Client: Which surface of the target does this minibinder cover?

Consultant: It covers a helix and neighbouring strands of a BLUF domain-containing protein from a Hydrogenedentes bacterium. These structures and binding effects, however plausible, are computed rather than measured.

Client: The target sequence is MSLARLIYVSRMTEECDMESLQRILTVSRRNNLAKGITGVLFYDPKFFLQCLEGPVEVVNELYANILRDDRHTRVTLLEYHDTDRRLFGSWAMAFLRLNDLTPEMMAQAGCSGRFDPFVLGSEEARGFLIAIVGQRQAQLDGQKDR

The 85-residue starting binder is NKSAEDYTEEELAELAADLKEYAIDDFRKKYPNKSYKKILVSAELYEDLDGKEFYSIMVFLKVVSNDDDDDDDDNDIAVWDFILR

This is the structural model for those sequences.
């Protein structure tokens, strides 16, 4: 089965209120998992940065729906290619936020001061998402550590 | 290493309450000049690609700037997503 990986960034609009965001995260995660989609959704109040991994046709259909969603704008494709493995397969669809990052990780992604994911290249965006997933896991492990 | 299948409904409610407080504390540490006016908590059961169940407990805070007259409409939403595997 051929897999695709897609990364996009977008700017959140006023149509995305708190109840809408809650529904996006809960309902889309269930629907995505049922269709074999995994990945990461990174949220900052001003933007979405998301990686989707799964069967090519499903990823394409999801991206078409994403382009039509009025809860965000400036949808910009950063990466799209076939792959033979998932980077985030052990994550169902992680939702992460900006304060899960250290200043050093932000600097390594080329972001000083305010984070602007619209200037990231494909490799930078992918590495950024890997880093925030890893930091979140370490944060949770450290809180349970004895 | 407790899995999602091992949680009772009562245990999940206690954990959600604990994670809500964790998120509030985390918010205050990271955004000392902001407050919040509304909170939503959700707990949802999912099935991963291997057919294994997991819970997601999400906490949402509607953020309000402590600066009065801020022109930003307050669509700022802070979200925590806690995964129980």
């Amino acid at each position: 089965m051929s897999l695709a990986r897609l990364i996009y960034v977008s700017r959140m609009t006023e149509e995305c209120d708190m109840e809408s965001l809650q529904r996006i995260l809960t309902v889309s995660r269930r629907n995505n998992l049922a269709k074999g989609i995994t990945g990461v959704l990174f949220y900052d109040p001003k933007f979405f940065l998301q990686c989707l991994e799964g069967p090519v046709e499903v990823v394409n259909e999801l991206y078409a729906n994403i382009l039509r969603d009025d809860r965000h704008t400036r949808v910009t494709l950063l990466e799209y290619h076939d792959t033979d493995r998932r980077l985030f397969g052990s994550w169902a669809m992680a939702f992460l936020r900006l304060n899960d990052l250290t200043p050093e990780m932000m600097a390594q992604a080329g972001c000083s001061g305010r984070f602007d994911p619209f200037v990231l290249g494909s490799e930078e965006a992918r590495g950024f998402l890997i880093a925030i997933v890893g930091q979140r896991q370490a944060q949770l492990d450290g809180q349970k550590d004895r | 290493n407790k899995s999602a299948e091992d949680y009772t409904e009562e245990e999940l409610a206690e954990l959600a309450a604990d994670l809500k407080e964790y998120a509030i504390d985390d918010f205050r540490k990271k955004y000392p000049n902001k407050s919040y006016k509304k909170i939503l908590v959700s707990a949802e059961l999912y099935e991963d690609l291997d057919g294994k169940e997991f819970y997601s407990i999400m906490v949402f805070l509607k953020v309000v700037s402590n600066d009065d007259d801020d022109d930003d409409d307050d669509n700022d939403i802070a979200v925590w997503d806690f995964i129980l595997r």

Each mutant is compared with the reference, the best binder so far. Binder Asn1 has no steady target contact. Is p.Asn1Ser deleterious to binding?

Consultant: No, it is predicted to be neutral. Serine finds no lasting partner either.

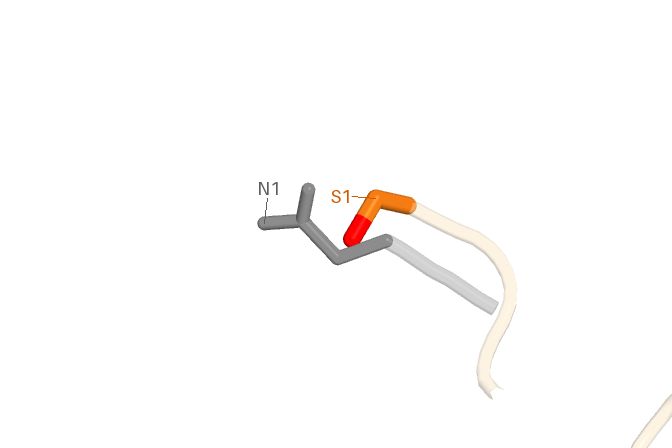
The p.Asn1Ser site, with the old side chain gray and the new orange; target residues, otherwise blue, are too distant to appear. In every panel, a dashed line is a polar contact in that particular model; the text counts only contacts that most of the models share.

Client: Binder strand residue Ser56 hydrogen-bonds to target Arg29. Is binding impaired by p.Ser56Arg?

Consultant: Yes, severely, by prediction. No reliable bound arrangement emerges; a long, positive side chain probably crowds and repels Arg29.

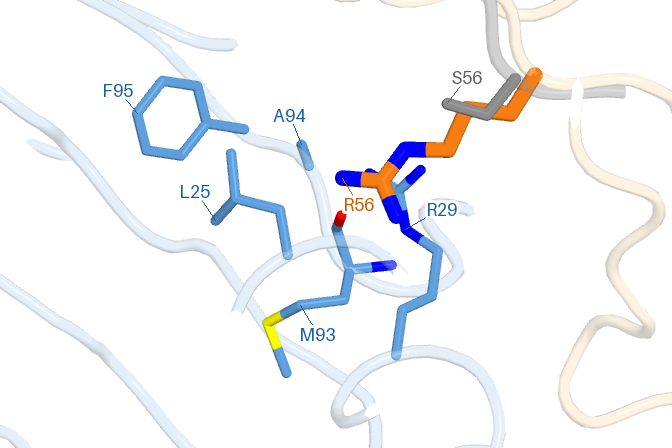
The p.Ser56Arg mutation, overlaid on the reference pose, near target Leu25, Arg29 and Phe95.

Client: Binder Leu40 contacts target Met18 and Glu19, Glu47 grazes target Leu33, Leu49 meets target Gly36 and Thr38, and Val79 rests against target Tyr43 and Phe95. Is p.Leu40Trp/p.Glu47Gly/p.Leu49Ile/p.Val79Phe likely to hurt the interaction?

Consultant: Yes, it is expected to hurt badly, leaving no credible complex. Bulkier rings may not fit, or glycine may loosen its strand.

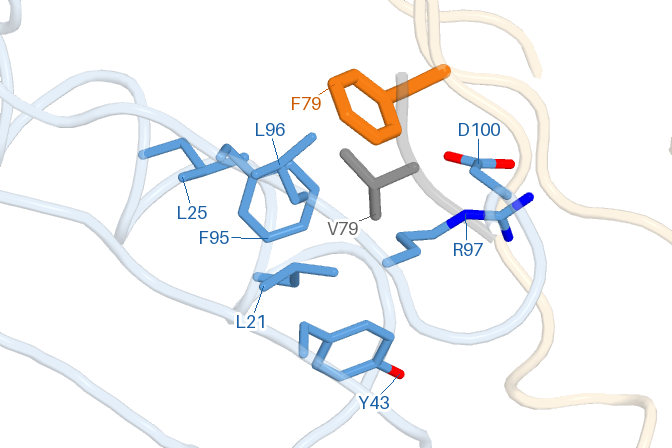
The p.Val79Phe site with target Tyr43, Phe95 and Arg97.

Client: Binder Leu45 and Ser56 hydrogen-bond to target Arg30 and Arg29 respectively, while binder Met58 and Phe60 cover the helix around target Leu25. Say whether p.Leu45Met/p.Ser56Asn/p.Met58Tyr/p.Phe60Tyr raises binding.

Consultant: It doesn't; predicted binding falls sharply, and placement becomes uncertain. Burying hydroxyls against a greasy patch could be costly, though no mutation is isolated.

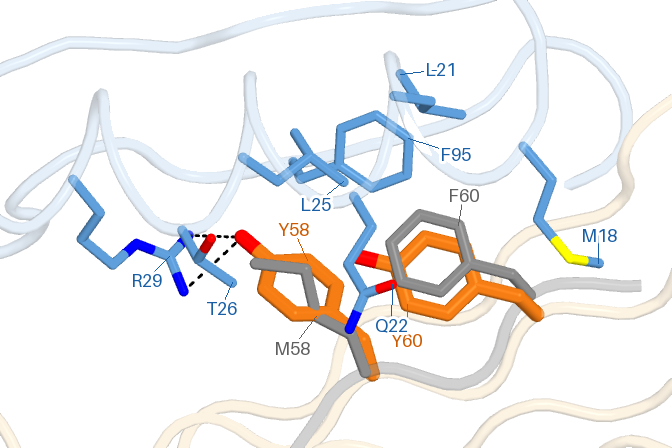
The p.Met58Tyr/p.Phe60Tyr sites with target Met18, Leu21 and Leu25.

Client: Binder Tyr46 contacts target Thr26, Arg29, Arg30 and Leu33. Binder Glu47 and Asn75 make glancing contacts, and Arg85 bonds to target Ser90's backbone. Is p.Tyr46Lys/p.Glu47Ala/p.Asn75His/p.Arg85Lys deleterious?

Consultant: Yes, strongly so in the predictions, with no dependable docking. Replacing an aromatic ring with positive charge beside arginines is one plausible cause.

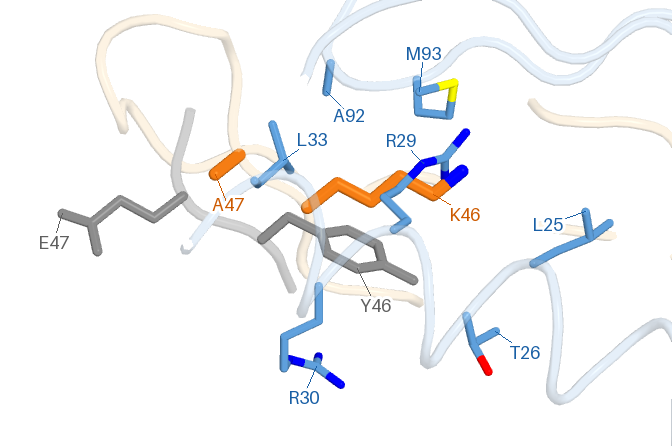
The p.Tyr46Lys/p.Glu47Ala mutations, overlaid on the reference pose, near target Arg29, Arg30 and Leu33.

Client: Binder helix residue Tyr22 hydrogen-bonds to target Gln143, and binder Phe54 lies against target Leu33 and Ala92. Is binding impaired by p.Tyr22Trp/p.Phe54Asn?

Consultant: Yes, modelled binding is greatly impaired, and the complex is unresolved. Losing either the hydroxyl or the nonpolar cover might explain it.

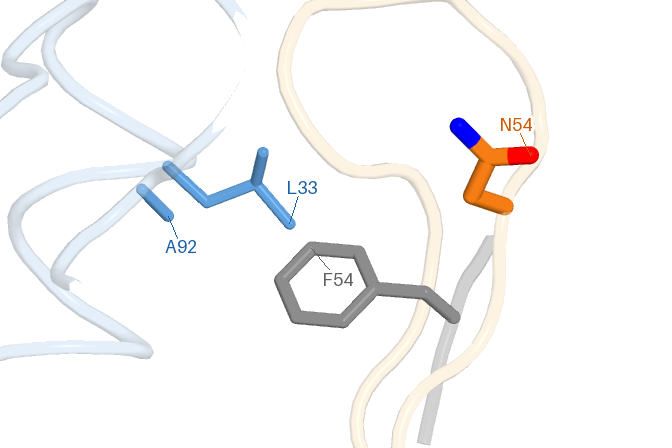
The p.Phe54Asn site with target Leu33 and Ala92.

Client: Binder Leu40 and Phe60 share target Met18, Asp81 pairs with target Arg29, and Arg85 bonds to target Ser90. Would p.Leu40Phe/p.Phe60Ile/p.Asp81Leu/p.Arg85Lys hurt?

Consultant: Yes, a large loss is predicted, without a trustworthy structure. Leucine cannot keep the salt bridge, and the reshaped hydrophobic residues may fit poorly.

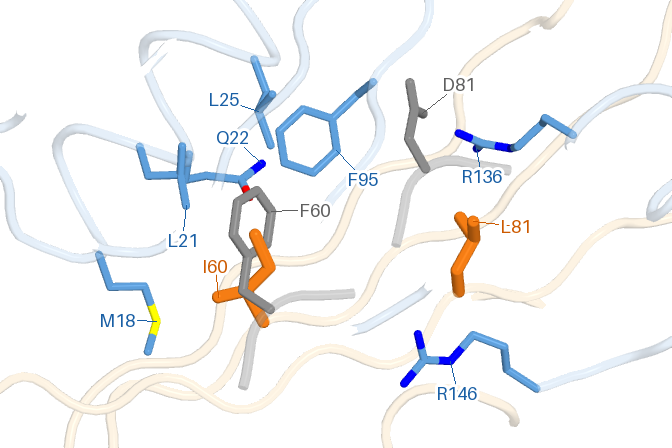
The p.Phe60Ile/p.Asp81Leu sites with target Met18, Leu25, Phe95 and Arg136.

Client: Binder loop residue Leu49 touches target Gly36 and Thr38; binder Ala78 lacks a steady partner. Say whether p.Leu49Tyr/p.Ala78Asp raises binding.

Consultant: It does, by prediction, and becomes the reference. Tyr49 hydrogen-bonds to the backbone of target Asn32 and Ile37 and nestles against Leu33, Thr38 and Ala92. Asp78 bonds to target Asn99. Either mutation could supply the gain.

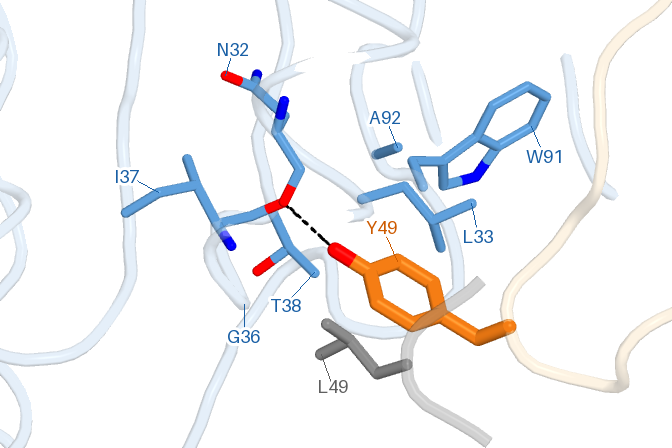
The p.Leu49Tyr site with target Asn32, Leu33, Ile37 and Thr38.

Client: Binder loop residue Ile39 only brushes target Met18. Is p.Ile39Leu deleterious?

Consultant: No, its computed effect is neutral, so the reference stands. Leucine stays equally peripheral, although some contacts shift elsewhere.

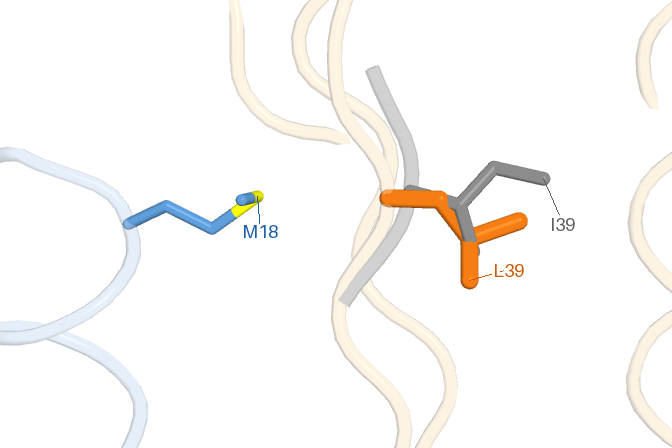
The p.Ile39Leu site with target Met18.

Client: Binder Asp76 forms a salt bridge with target Lys46; Val79, on the same strand, meets target Tyr43 and Phe95. Is binding impaired by p.Asp76Asn/p.Val79Glu?

Consultant: Yes, heavily in the model, which finds no convincing fit. Removing an ion pair and pushing charge against aromatic rings could both contribute.

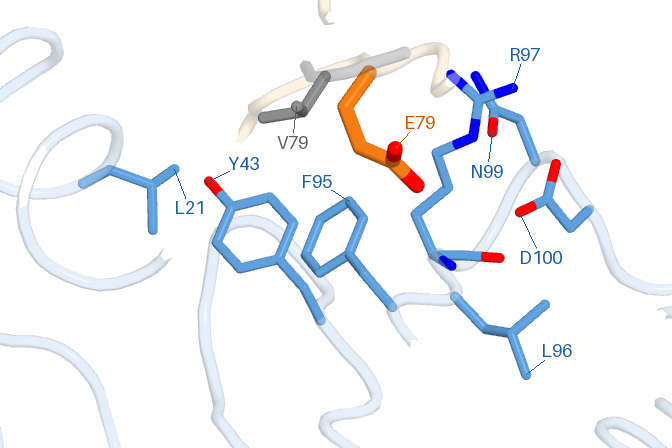
The p.Val79Glu mutation, overlaid on the reference pose, near target Tyr43 and Phe95.

Client: Binder Asp81 pairs with target Arg29, touches Phe95 and makes a backbone hydrogen bond with Arg136. Is p.Asp81Glu likely to hurt?

Consultant: No, it is actually predicted to help, and is carried forward. Glu81 keeps those contacts and adds a salt bridge to target Arg136, presumably through its longer reach.

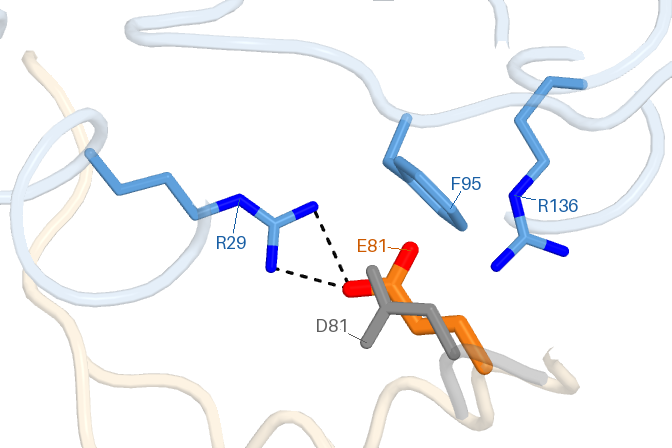
The p.Asp81Glu site with target Arg29, Phe95 and Arg136.

Client: Binder Asn1 is free, Lys38 and Lys62 touch target Met18, and binder Asp72's backbone bonds to target Lys46. Say whether p.Asn1Ser/p.Lys38Asn/p.Lys62Asn/p.Asp72Pro raises binding.

Consultant: It doesn't; predicted binding is flat, and the reference stays. Both new asparagines still touch Met18. Pro72 loses the bond, perhaps offset by binder Asp78 pairing with target Arg97.

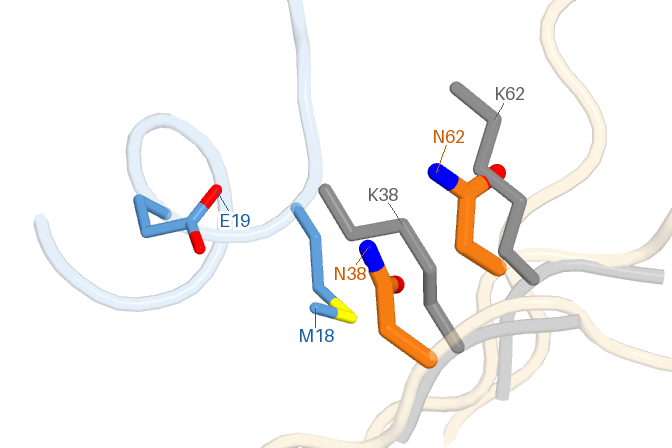
The p.Lys38Asn/p.Lys62Asn sites with target Met18 and Glu19.

Client: Binder Leu40 spans target Met18, Glu19 and Gln22, while binder Glu81 bridges target Arg29 and Arg136. Is p.Leu40Val/p.Glu81Asp deleterious?

Consultant: Yes, it is predicted to be. Val40 reaches only Met18, and Asp81 loses Arg136. Shortening position 81 reverses the earlier gain, so it probably contributes; valine's share is unknown.

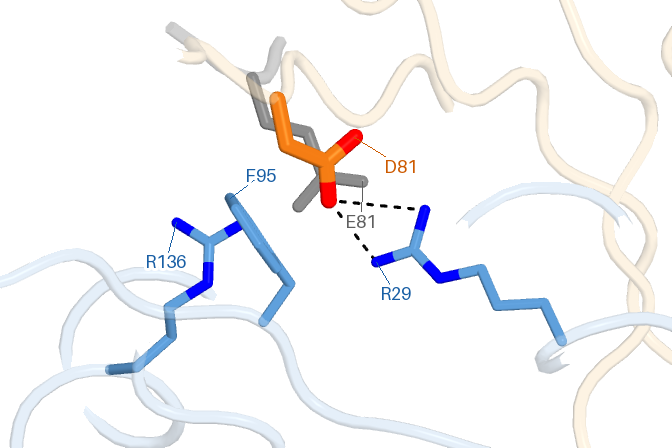
The p.Glu81Asp site with target Arg29, Phe95 and Arg136.

Client: Binder Tyr31 skims target Asn99; binder Tyr46 hydrogen-bonds to target Thr26 and leans on Arg29 and Arg30. Is binding impaired by p.Tyr31Trp/p.Tyr46Arg?

Consultant: Yes, computed binding drops steeply. Trp31 remains marginal, while Arg46 brings positive charge beside target Arg29, which loses its bond to binder Ser56. Repulsion seems the likelier cause.

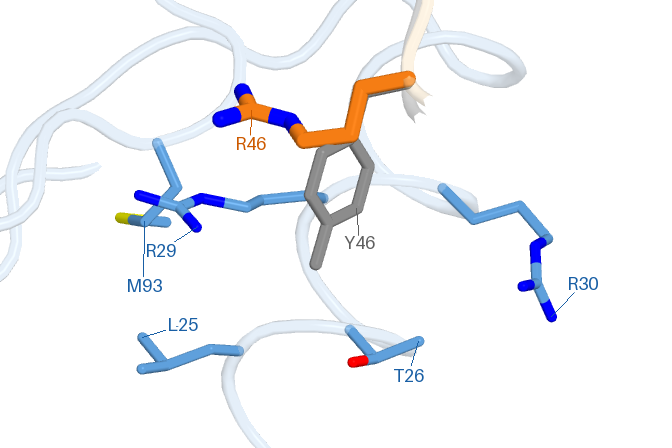
The p.Tyr46Arg site with target Thr26, Arg29 and Arg30.

Client: Binder Asn1 still lacks a partner. Would p.Asn1Ser hurt the current reference?

Consultant: No, the modelled interaction stays about the same. Ser1 bonds to target Lys144's backbone, apparently to little benefit, and is not adopted here.

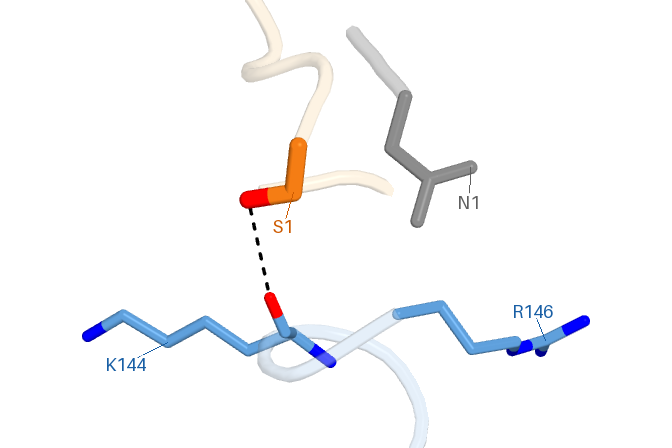
The p.Asn1Ser site near target Lys144 and Arg146, with the old binder overlaid on the new pose.

Client: Binder Lys30 sits near target Arg97, Tyr49 bonds to target Ile37, Phe60 covers target Leu25 and its neighbours, and Glu81 bridges target Arg29 and Arg136. Say whether p.Lys30Arg/p.Tyr49Leu/p.Phe60Leu/p.Glu81Phe raises binding.

Consultant: It doesn't; it greatly lowers predicted binding. Arg30 on the binder still faces like charge, Leu49 loses the hydrogen bond, and Leu60 misses target Leu25. Phe81 gains nonpolar contacts but forfeits the salt bridges. These losses may add up.

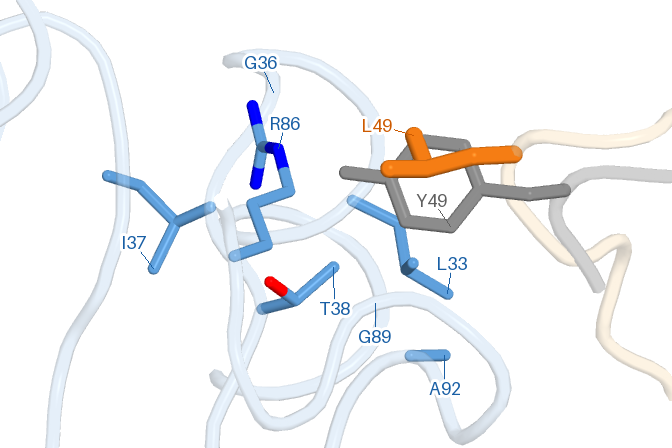
The p.Tyr49Leu site with target Ile37, Thr38 and Arg86.

Client: Binder Asn1 and Phe54 currently lack steady contacts, Lys38 touches target Met18, and Asp72 bonds to target Lys46. Is p.Asn1Ser/p.Lys38Asp/p.Phe54Trp/p.Asp72Pro deleterious?

Consultant: No, it is predicted to be advantageous and becomes the reference. Trp54 lies against target Arg29, Ser1 bonds to target Lys144, and Asp38 and Pro72 retain their predecessors' contacts. Tryptophan's broad ring suits arginine, but its contribution is not isolated.

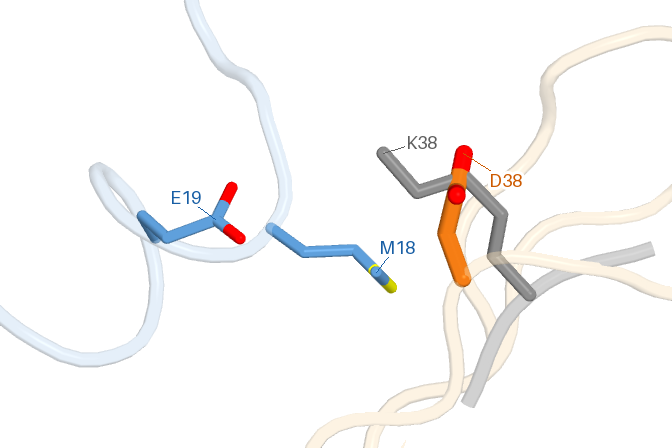
The p.Lys38Asp site with target Met18 and Glu19.

Client: Which design is best overall?

Consultant: That one, predicted to bind far better than the start. It carries p.Asn1Ser/p.Lys38Asp/p.Leu49Tyr/p.Phe54Trp/p.Asp72Pro/p.Ala78Asp/p.Asp81Glu, giving SKSAEDYTEEELAELAADLKEYAIDDFRKKYPNKSYKDILVSAELYEDYDGKEWYSIMVFLKVVSNDDDDDPDDNDIDVWEFILR

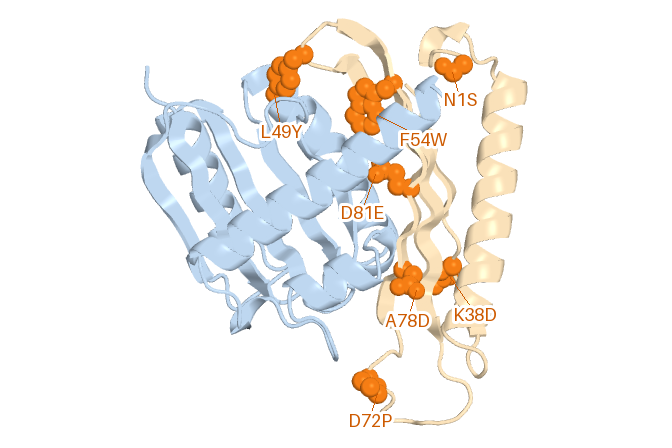
The final complex, with the target pale blue, the binder pale orange and side chains changed from the start as orange spheres.

Client: What does this target want from a binder?

Consultant: Around target Arg29 and Arg30, the predictions favor aromatics at binder positions 46 and 54, a small serine at 56, and glutamate over aspartate at 81. They favor hydrophobic binder Leu40, Met58 and Phe60 along the target helix, Val79 against the target's aromatic rings, and Tyr49 reaching its backbone. Binder positions 1, 38, 39, 62 and 72 appear tolerant.

They disfavor positive charge at binder positions 46 or 56 and, on evidence from combined mutations only, charge or bulk at 79, replacing Phe60, or removing the acid at 81.